# A Nanobody Against a DUF433 Domain Protein: Notes on the Interface

## The covered surface

The binder covers a mostly greasy, aromatic-rich patch on the helices of a bacterial DUF433 domain-containing protein, plus a short stretch of loop. The binder is a nanobody, a single antibody domain that reaches its target mainly through loops called CDRs. Everything below, structures and outcomes alike, comes from a structural model; the effects are plausible predictions that no experiment has checked.

Target sequence: MHNNKILYNGLKIERTDHPHIVRVSGVGGGEPIIMGTRIMVRTIIEQYQMGSSVEEILWDYPNLTSAQVHDALSYYHDHKAEMDAILAQATYEYWQPVILQLGTHHAKTVSQ

Starting nanobody: QVQLQESGGGLVQPGGSLRLSCAASGRIFSSDFMSWFRQAPGKEREFVATAQWLYDVKFYADSVQGRFTVSRDNAKNTVYLQMNSLKPEDTAVYYCAIIRGRFGIVEEVYWGQGTQVTVSS

The predicted pose of the binder on its target:
């Protein structure tokens, strides 16, 4: 039995048009997540877009099924405008301060 | 590994325009940032503009916002910097860079050799 009540602090699960994808307000800021986890669809898409295969993603997230990972990828394509906005905002938040600082610090590449 | 070659620099009058090009050889990842930095004499290198290679993320330094536009031609492995309304303070060596990593953690940076831009009457 998945203990979703404890996992989500008793918050309501909002279903989507994809069987493995839900929203829970307060989990991942309300972003789409894989049901039974706190793993955001965005996280799966980011790994896939960086060149990871589904099999590599399953290796990194061993409690996910192939069906869950494929459903996250499918959700992206069915909800592309929503997901692209989420990805762009997350990318901006991660990278703006780092890239702005590269000029003011003559940082070497890590593997030099 | 990636090698970068900038071109398009030169001498231009204030208010003029130039377009810089940066051609990349080697593998470019979808999430890589194709970036422009510049360094004026006696100053530290500073960020100018960046675009993510295959995704719709771009951002600019405040000093160039509205005057400079970064774009890319994925088929040619090339990024461009269109510089309009140039000012003497834009005089610098302009560097192309690829910034590679995940979630704001830099794993690799590749730098070009630079191209001189001089804005003078």
């Amino acid at each position: 039995m998945h203990n979703n009540k404890i996992l989500y602090n008793g918050l309501k699960i909002e279903r989507t048009d994809h069987p493995h994808i839900v929203r829970v307000s307060g989990v991942g800021g309300g972003e789409p997540i894989i049901m039974g986890t706190r793993i955001m669809v965005r996280t799966i898409i980011e790994q896939y877009q960086m060149g990871s295969s589904v099999e590599e993603i399953l290796w990194d997230y061993p409690n996910l099924t192939s069906a869950q990972v494929h459903d996250a990828l499918s959700y992206y394509h069915d909800h592309k405008a929503e997901m692209d906005a989420i990805l762009a905002q997350a990318t901006y938040e991660y990278w703006q301060p780092v890239i702005l600082q590269l000029g003011t610090h003559h940082a070497k590449t890590v593997s030099q | 590994q990636v090698q970068l070659q900038e071109s398009g620099g030169g001498l231009v009058q204030p208010g003029g325009s130039l377009r810089l090009s940066c051609a990349a050889s080697g593998r470019i990842f979808s999430s890589d940032f194709m970036s422009w930095f510049r360094q004026a004499p006696g100053k530290e290198r500073e960020f100018v503009a960046t675009a993510q290679w295959l995704y719709d993320v771009k951002f600019y330094a405040d000093s160039v916002q509205g005057r400079f536009t970064v774009s890319r031609d994925n088929a040619k492995n090339t990024v461009y910097l269109q510089m309009n309304s140039l000012k003497p303070e834009d005089t610098a060596v302009y560097y192309c860079a690829i910034i590679r990593g995940r979630f704001g953690i830099v794993e690799e940076v590749y730098w070009g050799q630079g191209t001189q831009v001089t804005v003078s009457s």

Residues are numbered sequentially along each chain as shown.

On the target, the patch centers on W95 and I99, with T91, Y92, Y94, V98, L100 and L102 around them and E46, Q49 and M50 on a neighboring helix. In the starting design, the binder's F33 (CDR1) and framework residues F37 and F47 lay against the greasy part. Y55, V57 and F59 came from CDR2, and I99, R102 and F103 from CDR3. Each trial below was judged against the working design, the best found up to that point.

## CDR3: I99, G104, R102 and G101

Trial 1 was I99→F in the binder's CDR3. The mutation was computed to be unfavorable, and the working design stayed as it was. The original isoleucine sat against target I99 and L102, whereas the phenylalanine had no reliably modelled position. The larger, flat ring may simply have fitted less well between those two aliphatic side chains.

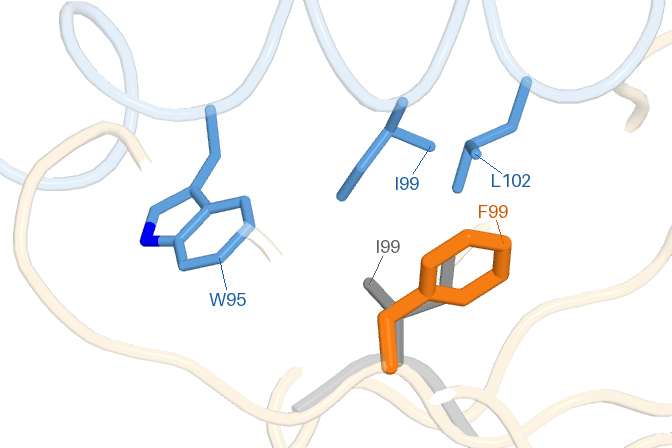
I99→F, with the old side chain in gray, the new one in orange and target residues W95, I99 and L102 in blue, the variant laid onto the earlier design's pose. In every panel, a dashed line is a polar contact in that particular model; the description keeps to bonds found in a majority of the models.

Trial 2 was G104→H, further along CDR3. It underperformed the working design in silico and was not kept. The glycine had only brushed target Y94, W95 and V98, and the model could not place the histidine with confidence. A likely reason is that a bulky, polar ring was added where there had been no side chain at all.

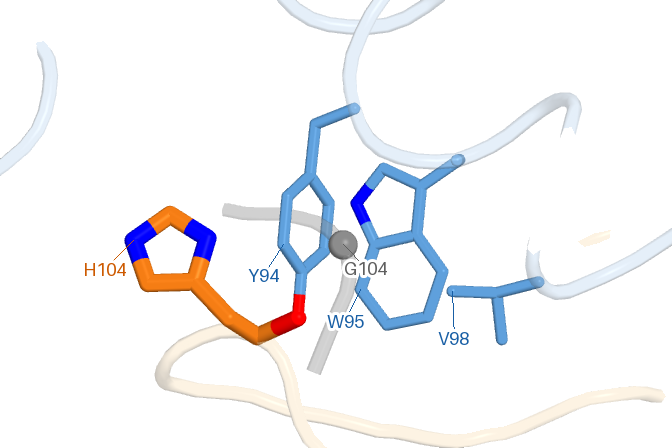
G104→H beside target residues Y94, W95 and V98.

Trial 3 was R102→L. No real difference was predicted, so the arginine stayed. It had rested on target M50; the leucine's own contacts could not be read reliably. The near-tie suggests that the positive charge mattered little here, since M50 is uncharged.

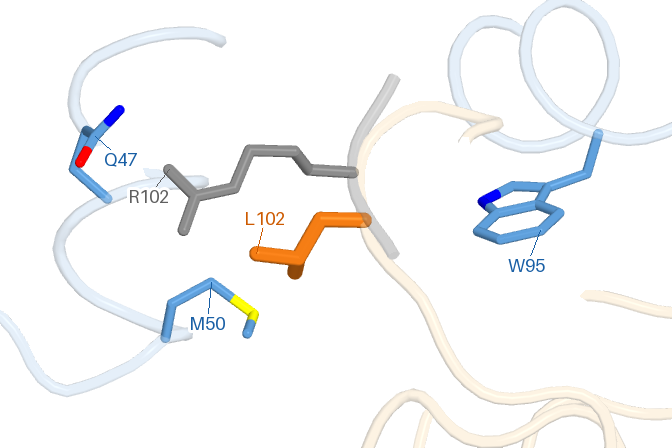
R102→L near target residues Q47, M50 and W95.

Trial 4 was G101→F, next to that arginine. The variant was expected to be a weaker binder, and the glycine was retained. G101 had made only light contact with target M50 and W95, and the phenylalanine settled into no dependable pose. The added bulk was probably hard to accommodate.

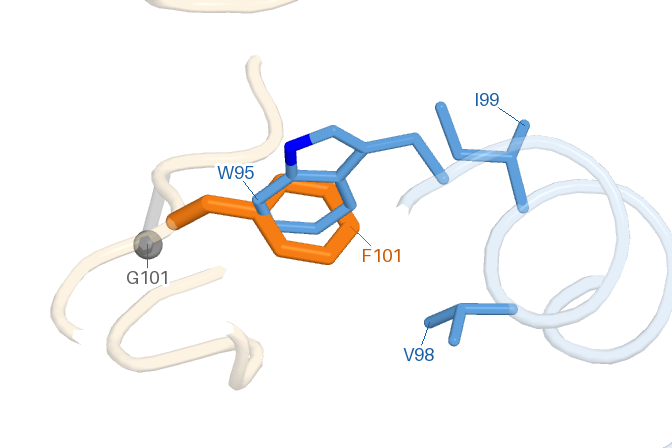
G101→F with target residues W95, V98 and I99, the variant laid onto the earlier design's pose.

## CDR2 and CDR3: F59, G101, R102 and V106

Trial 5 was F59→A in CDR2. This, too, was predicted to be worse than the working design, which carried on unchanged. F59 had spread across target Y92, W95, Q96 and I99. Alanine is too small to cover that much surface, which probably explains the loss, although its modelled position was uncertain.

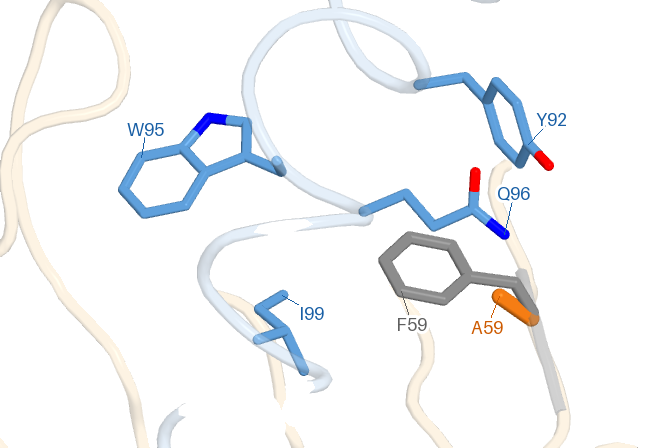
F59→A with target residues Y92, W95, Q96 and I99, the variant laid onto the earlier design's pose.

Trial 6 returned to G101 with the smallest possible step, G101→A. In silico it underperformed, and glycine remained in place. The starting contacts were the same light touches on target M50 and W95, and again no trustworthy placement emerged. Even one added methyl group seemed unwelcome, perhaps because space was short or because the loop relied on glycine's flexibility.

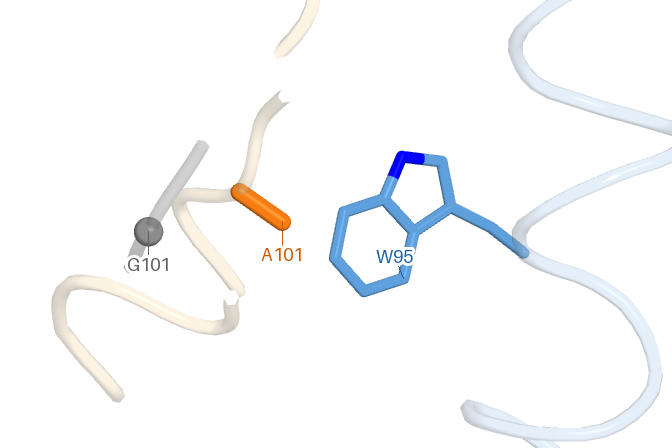
G101→A beside target residue W95.

Trial 7 was R102→K, which keeps the positive charge. The model rated it level with the working design, so nothing was carried forward. Arginine's contact with target M50 was the one at stake, and the lysine's contacts were not clearly resolved. Both side chains are long and flexible, which may be why the swap was neutral.

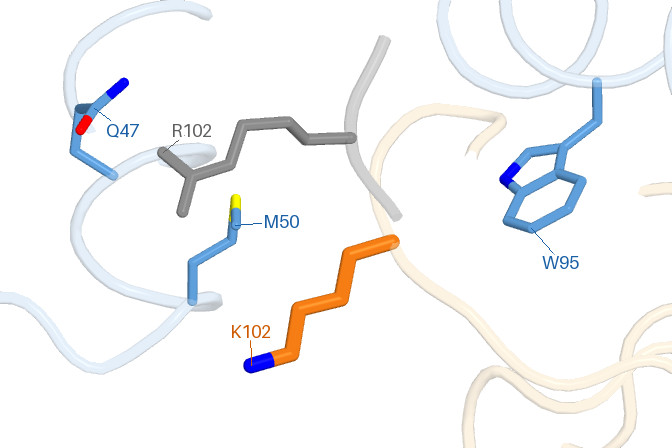
R102→K near target residues Q47, M50 and W95.

Trial 8 was V106→Y, later in CDR3. The mutation was computed to be unfavorable and was dropped. Valine had grazed target W95 and V98; the tyrosine could not be positioned with confidence. Its much greater size is the simplest explanation, though the contacts do not prove it.

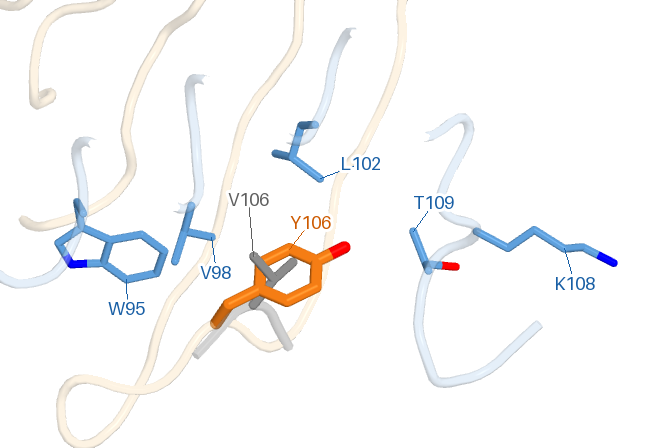
V106→Y with target residues W95, V98, L102, K108 and T109, the variant laid onto the earlier design's pose.

Trial 9 was G101→I. It was expected to bind less strongly than the working design, which kept its glycine. As before, there was little contact to lose at target M50 and W95, and no clear pose for the new side chain. Isoleucine is greasy like the nearby surface, so a shortage of greasy character was probably not the issue at this position.

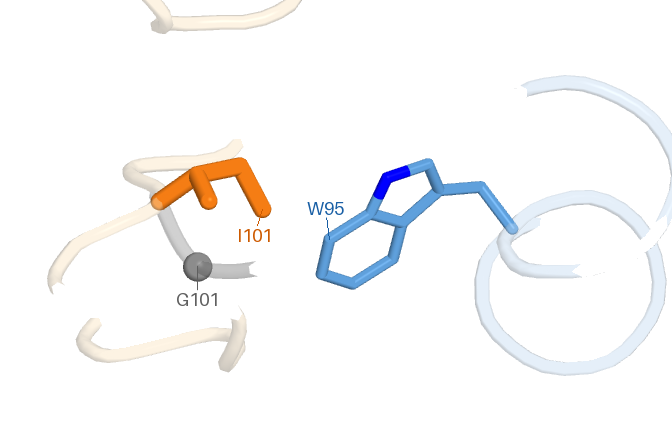
G101→I beside target residue W95.

## CDR2 and CDR3: F59, G104 and F103

Trial 10 was F59→T. The prediction was roughly a draw, and the phenylalanine stayed. Threonine kept only a faint contact with target Y92, giving up W95, Q96 and I99. Meanwhile the binder's T50 moved against target I99, Y55 against L87 and V57 against Y92. These neighboring contacts may have made up for the lost ring.

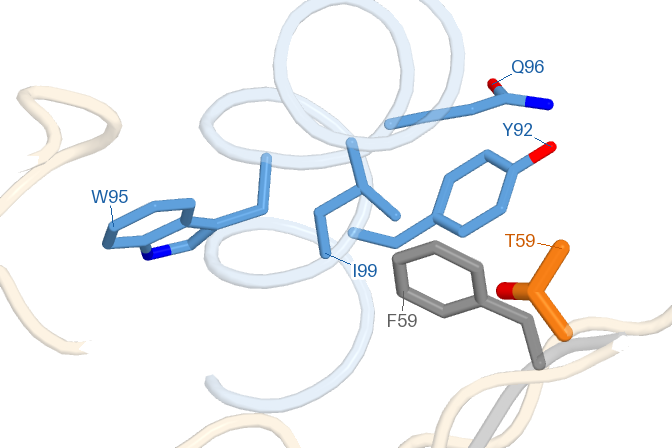
F59→T with target residues Y92, W95, Q96 and I99.

Trial 11 was G104→P. It was predicted to be a weaker binder, leaving the working design as it stood. The glycine's slight contacts with target Y94, W95 and V98 gave way to a proline with no settled position. Proline is rigid where glycine is flexible, so the loop may have lost a shape it needed.

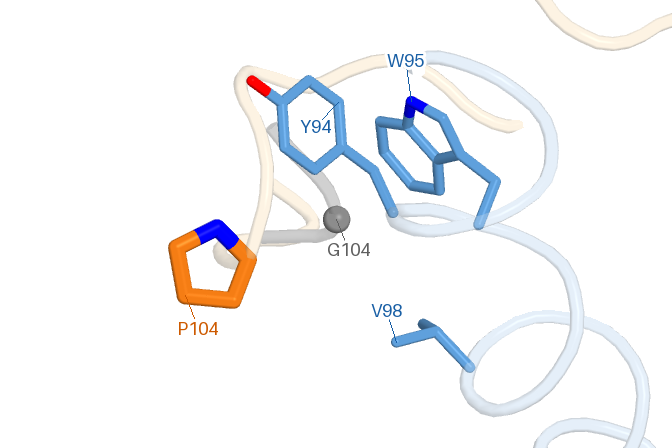
G104→P with target residues Y94, W95 and V98, the variant laid onto the earlier design's pose.

Trial 12 was F103→Y. It performed about as well as the working design in silico, and was not adopted. Phenylalanine had lain against target E46 and Y94; tyrosine kept Y94 but let go of E46. Retaining an aromatic ring beside Y94 was probably enough to hold the balance.

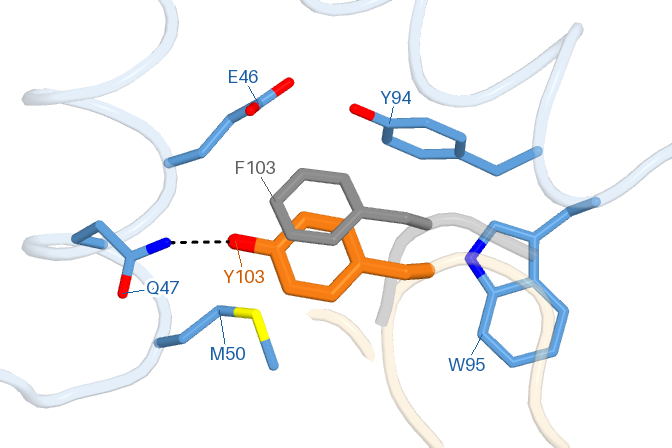
F103→Y with target residues E46, Q47, M50, Y94 and W95.

Trial 13 was F103→I at the same position. This one was computed to be unfavorable, and F103 remained. The contacts at risk were again those with target E46 and Y94, and the isoleucine had no well-defined pose. It is greasy but not aromatic, which fits the idea that the ring itself was useful against Y94.

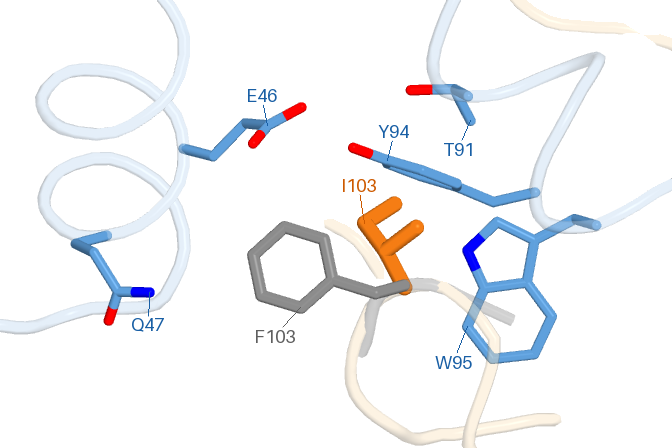
F103→I with target residues E46, Q47, T91, Y94 and W95, the variant laid onto the earlier design's pose.

## CDR2 and CDR3: V57, V109 and R102

Trial 14 was V57→A in CDR2. The variant underperformed in silico, so valine was kept. V57 had been nestled against target A88 and T91, while the alanine's position was left unresolved. A smaller side chain offers less greasy surface, the likeliest cause of the drop.

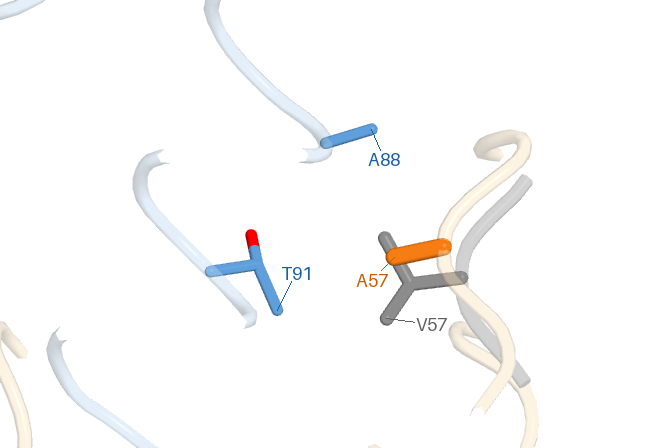
V57→A with target residues A88 and T91.

Trial 15 was V109→L, near the end of CDR3. It was predicted to be a stronger binder and became the new working design. Valine had made no lasting contact with the target, whereas leucine lay against target L102. The extra length probably let one greasy side chain meet another.

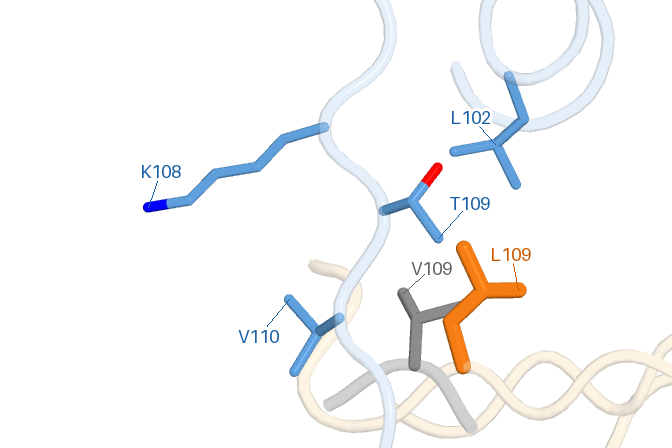
V109→L with target residues L102, K108, T109 and V110.

Trial 16 repeated R102→L, now alongside L109. This time it was expected to be the weaker binder, and the arginine was retained. That arginine had been touching target M50 and W95 only lightly, and the leucine actually sat more firmly on M50. The contacts therefore do not explain the loss; the verdict at this position seems to depend on the rest of the loop.

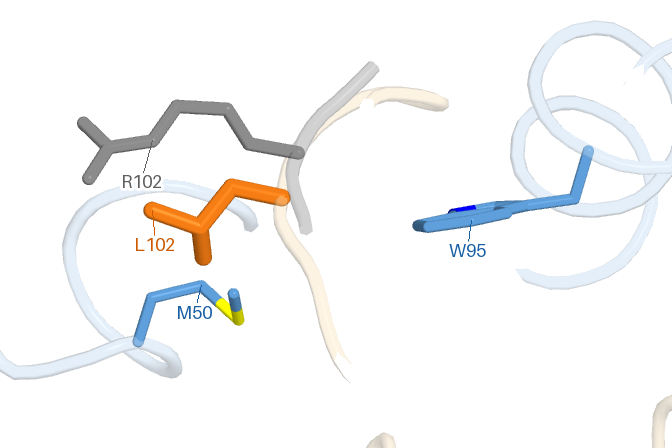
R102→L with target residues M50 and W95.

## CDR2 and CDR3: Q52 and V106

Trial 17 was Q52→E in CDR2. It outperformed the working design by a wide margin in silico and replaced it, joining L109. The glutamine had only skimmed target T91, and the glutamate held no steady contact of its own. Nearby, though, T50 came to rest on target I99, while Y55 gained a hydrogen bond to Q49 and contact with L87. Those gains may account for some of the benefit, but how the new charge brought them about is unclear.

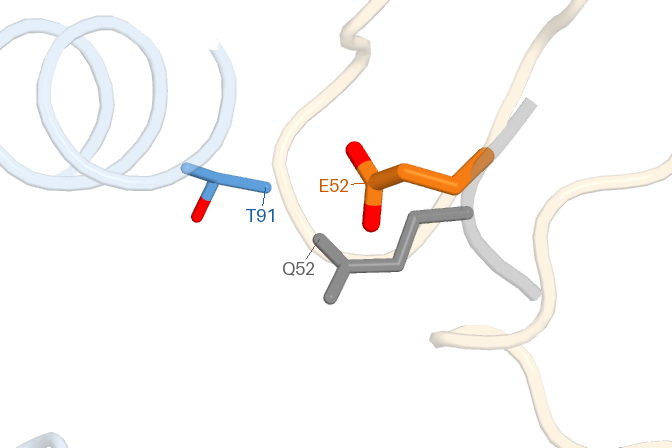
Q52→E beside target residue T91.

Trial 18 was V106→E. It was computed to be strongly unfavorable, and the working design kept its valine. V106's light contacts with target W95 and V98 disappeared, although the adjacent E107 did gain contact with W95. A negative charge is poorly suited to such a greasy neighborhood, which probably outweighed that gain.

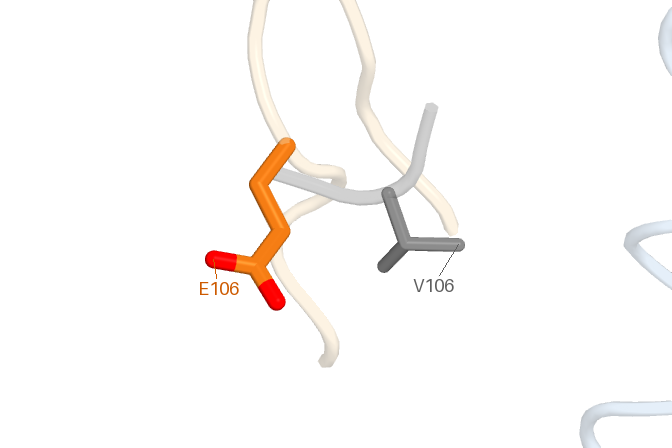
V106→E, with the old binder laid onto the new pose and no target residue close enough to be drawn.

The best design overall was therefore the starting nanobody with V109→L and Q52→E, predicted to be a far stronger binder than the start, with moderate confidence in its modelled interface.

Final design: QVQLQESGGGLVQPGGSLRLSCAASGRIFSSDFMSWFRQAPGKEREFVATAEWLYDVKFYADSVQGRFTVSRDNAKNTVYLQMNSLKPEDTAVYYCAIIRGRFGIVEELYWGQGTQVTVSS

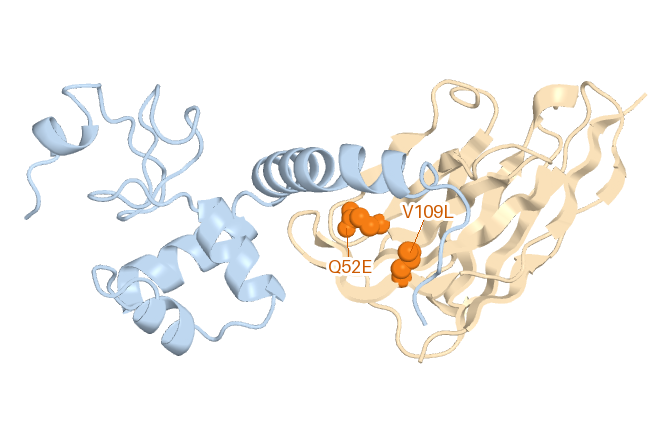
The whole final complex, with the target in pale blue, the binder in pale orange and the side chains that differ from the start as orange spheres.

## What this target wants from a binder

The predictions favor a broad, greasy interface built around target W95 and I99. F33, F37 and F47 contribute to it in the model, but none of them was tested. In CDR2, V57 is best left larger than alanine. At F59, alanine was predicted to hurt but threonine was not, so a ring there looks helpful rather than essential.

In CDR3, the predictions favor isoleucine over phenylalanine at position 99, an aromatic ring at 103 facing target Y94, and leucine at 109 reaching target L102. R102 tolerated leucine or lysine in the starting design, but leucine was disfavored once L109 was present, so arginine is the safer choice. Glutamate at 52 had the largest predicted benefit, for reasons the contacts only partly show.

The predictions advise against any side chain tried at G101 (alanine, isoleucine or phenylalanine), against histidine or proline at G104, and against tyrosine or, above all, glutamate at V106. Light contact did not make a position free to change: at both glycines and at V106, every replacement tried was predicted to be worse.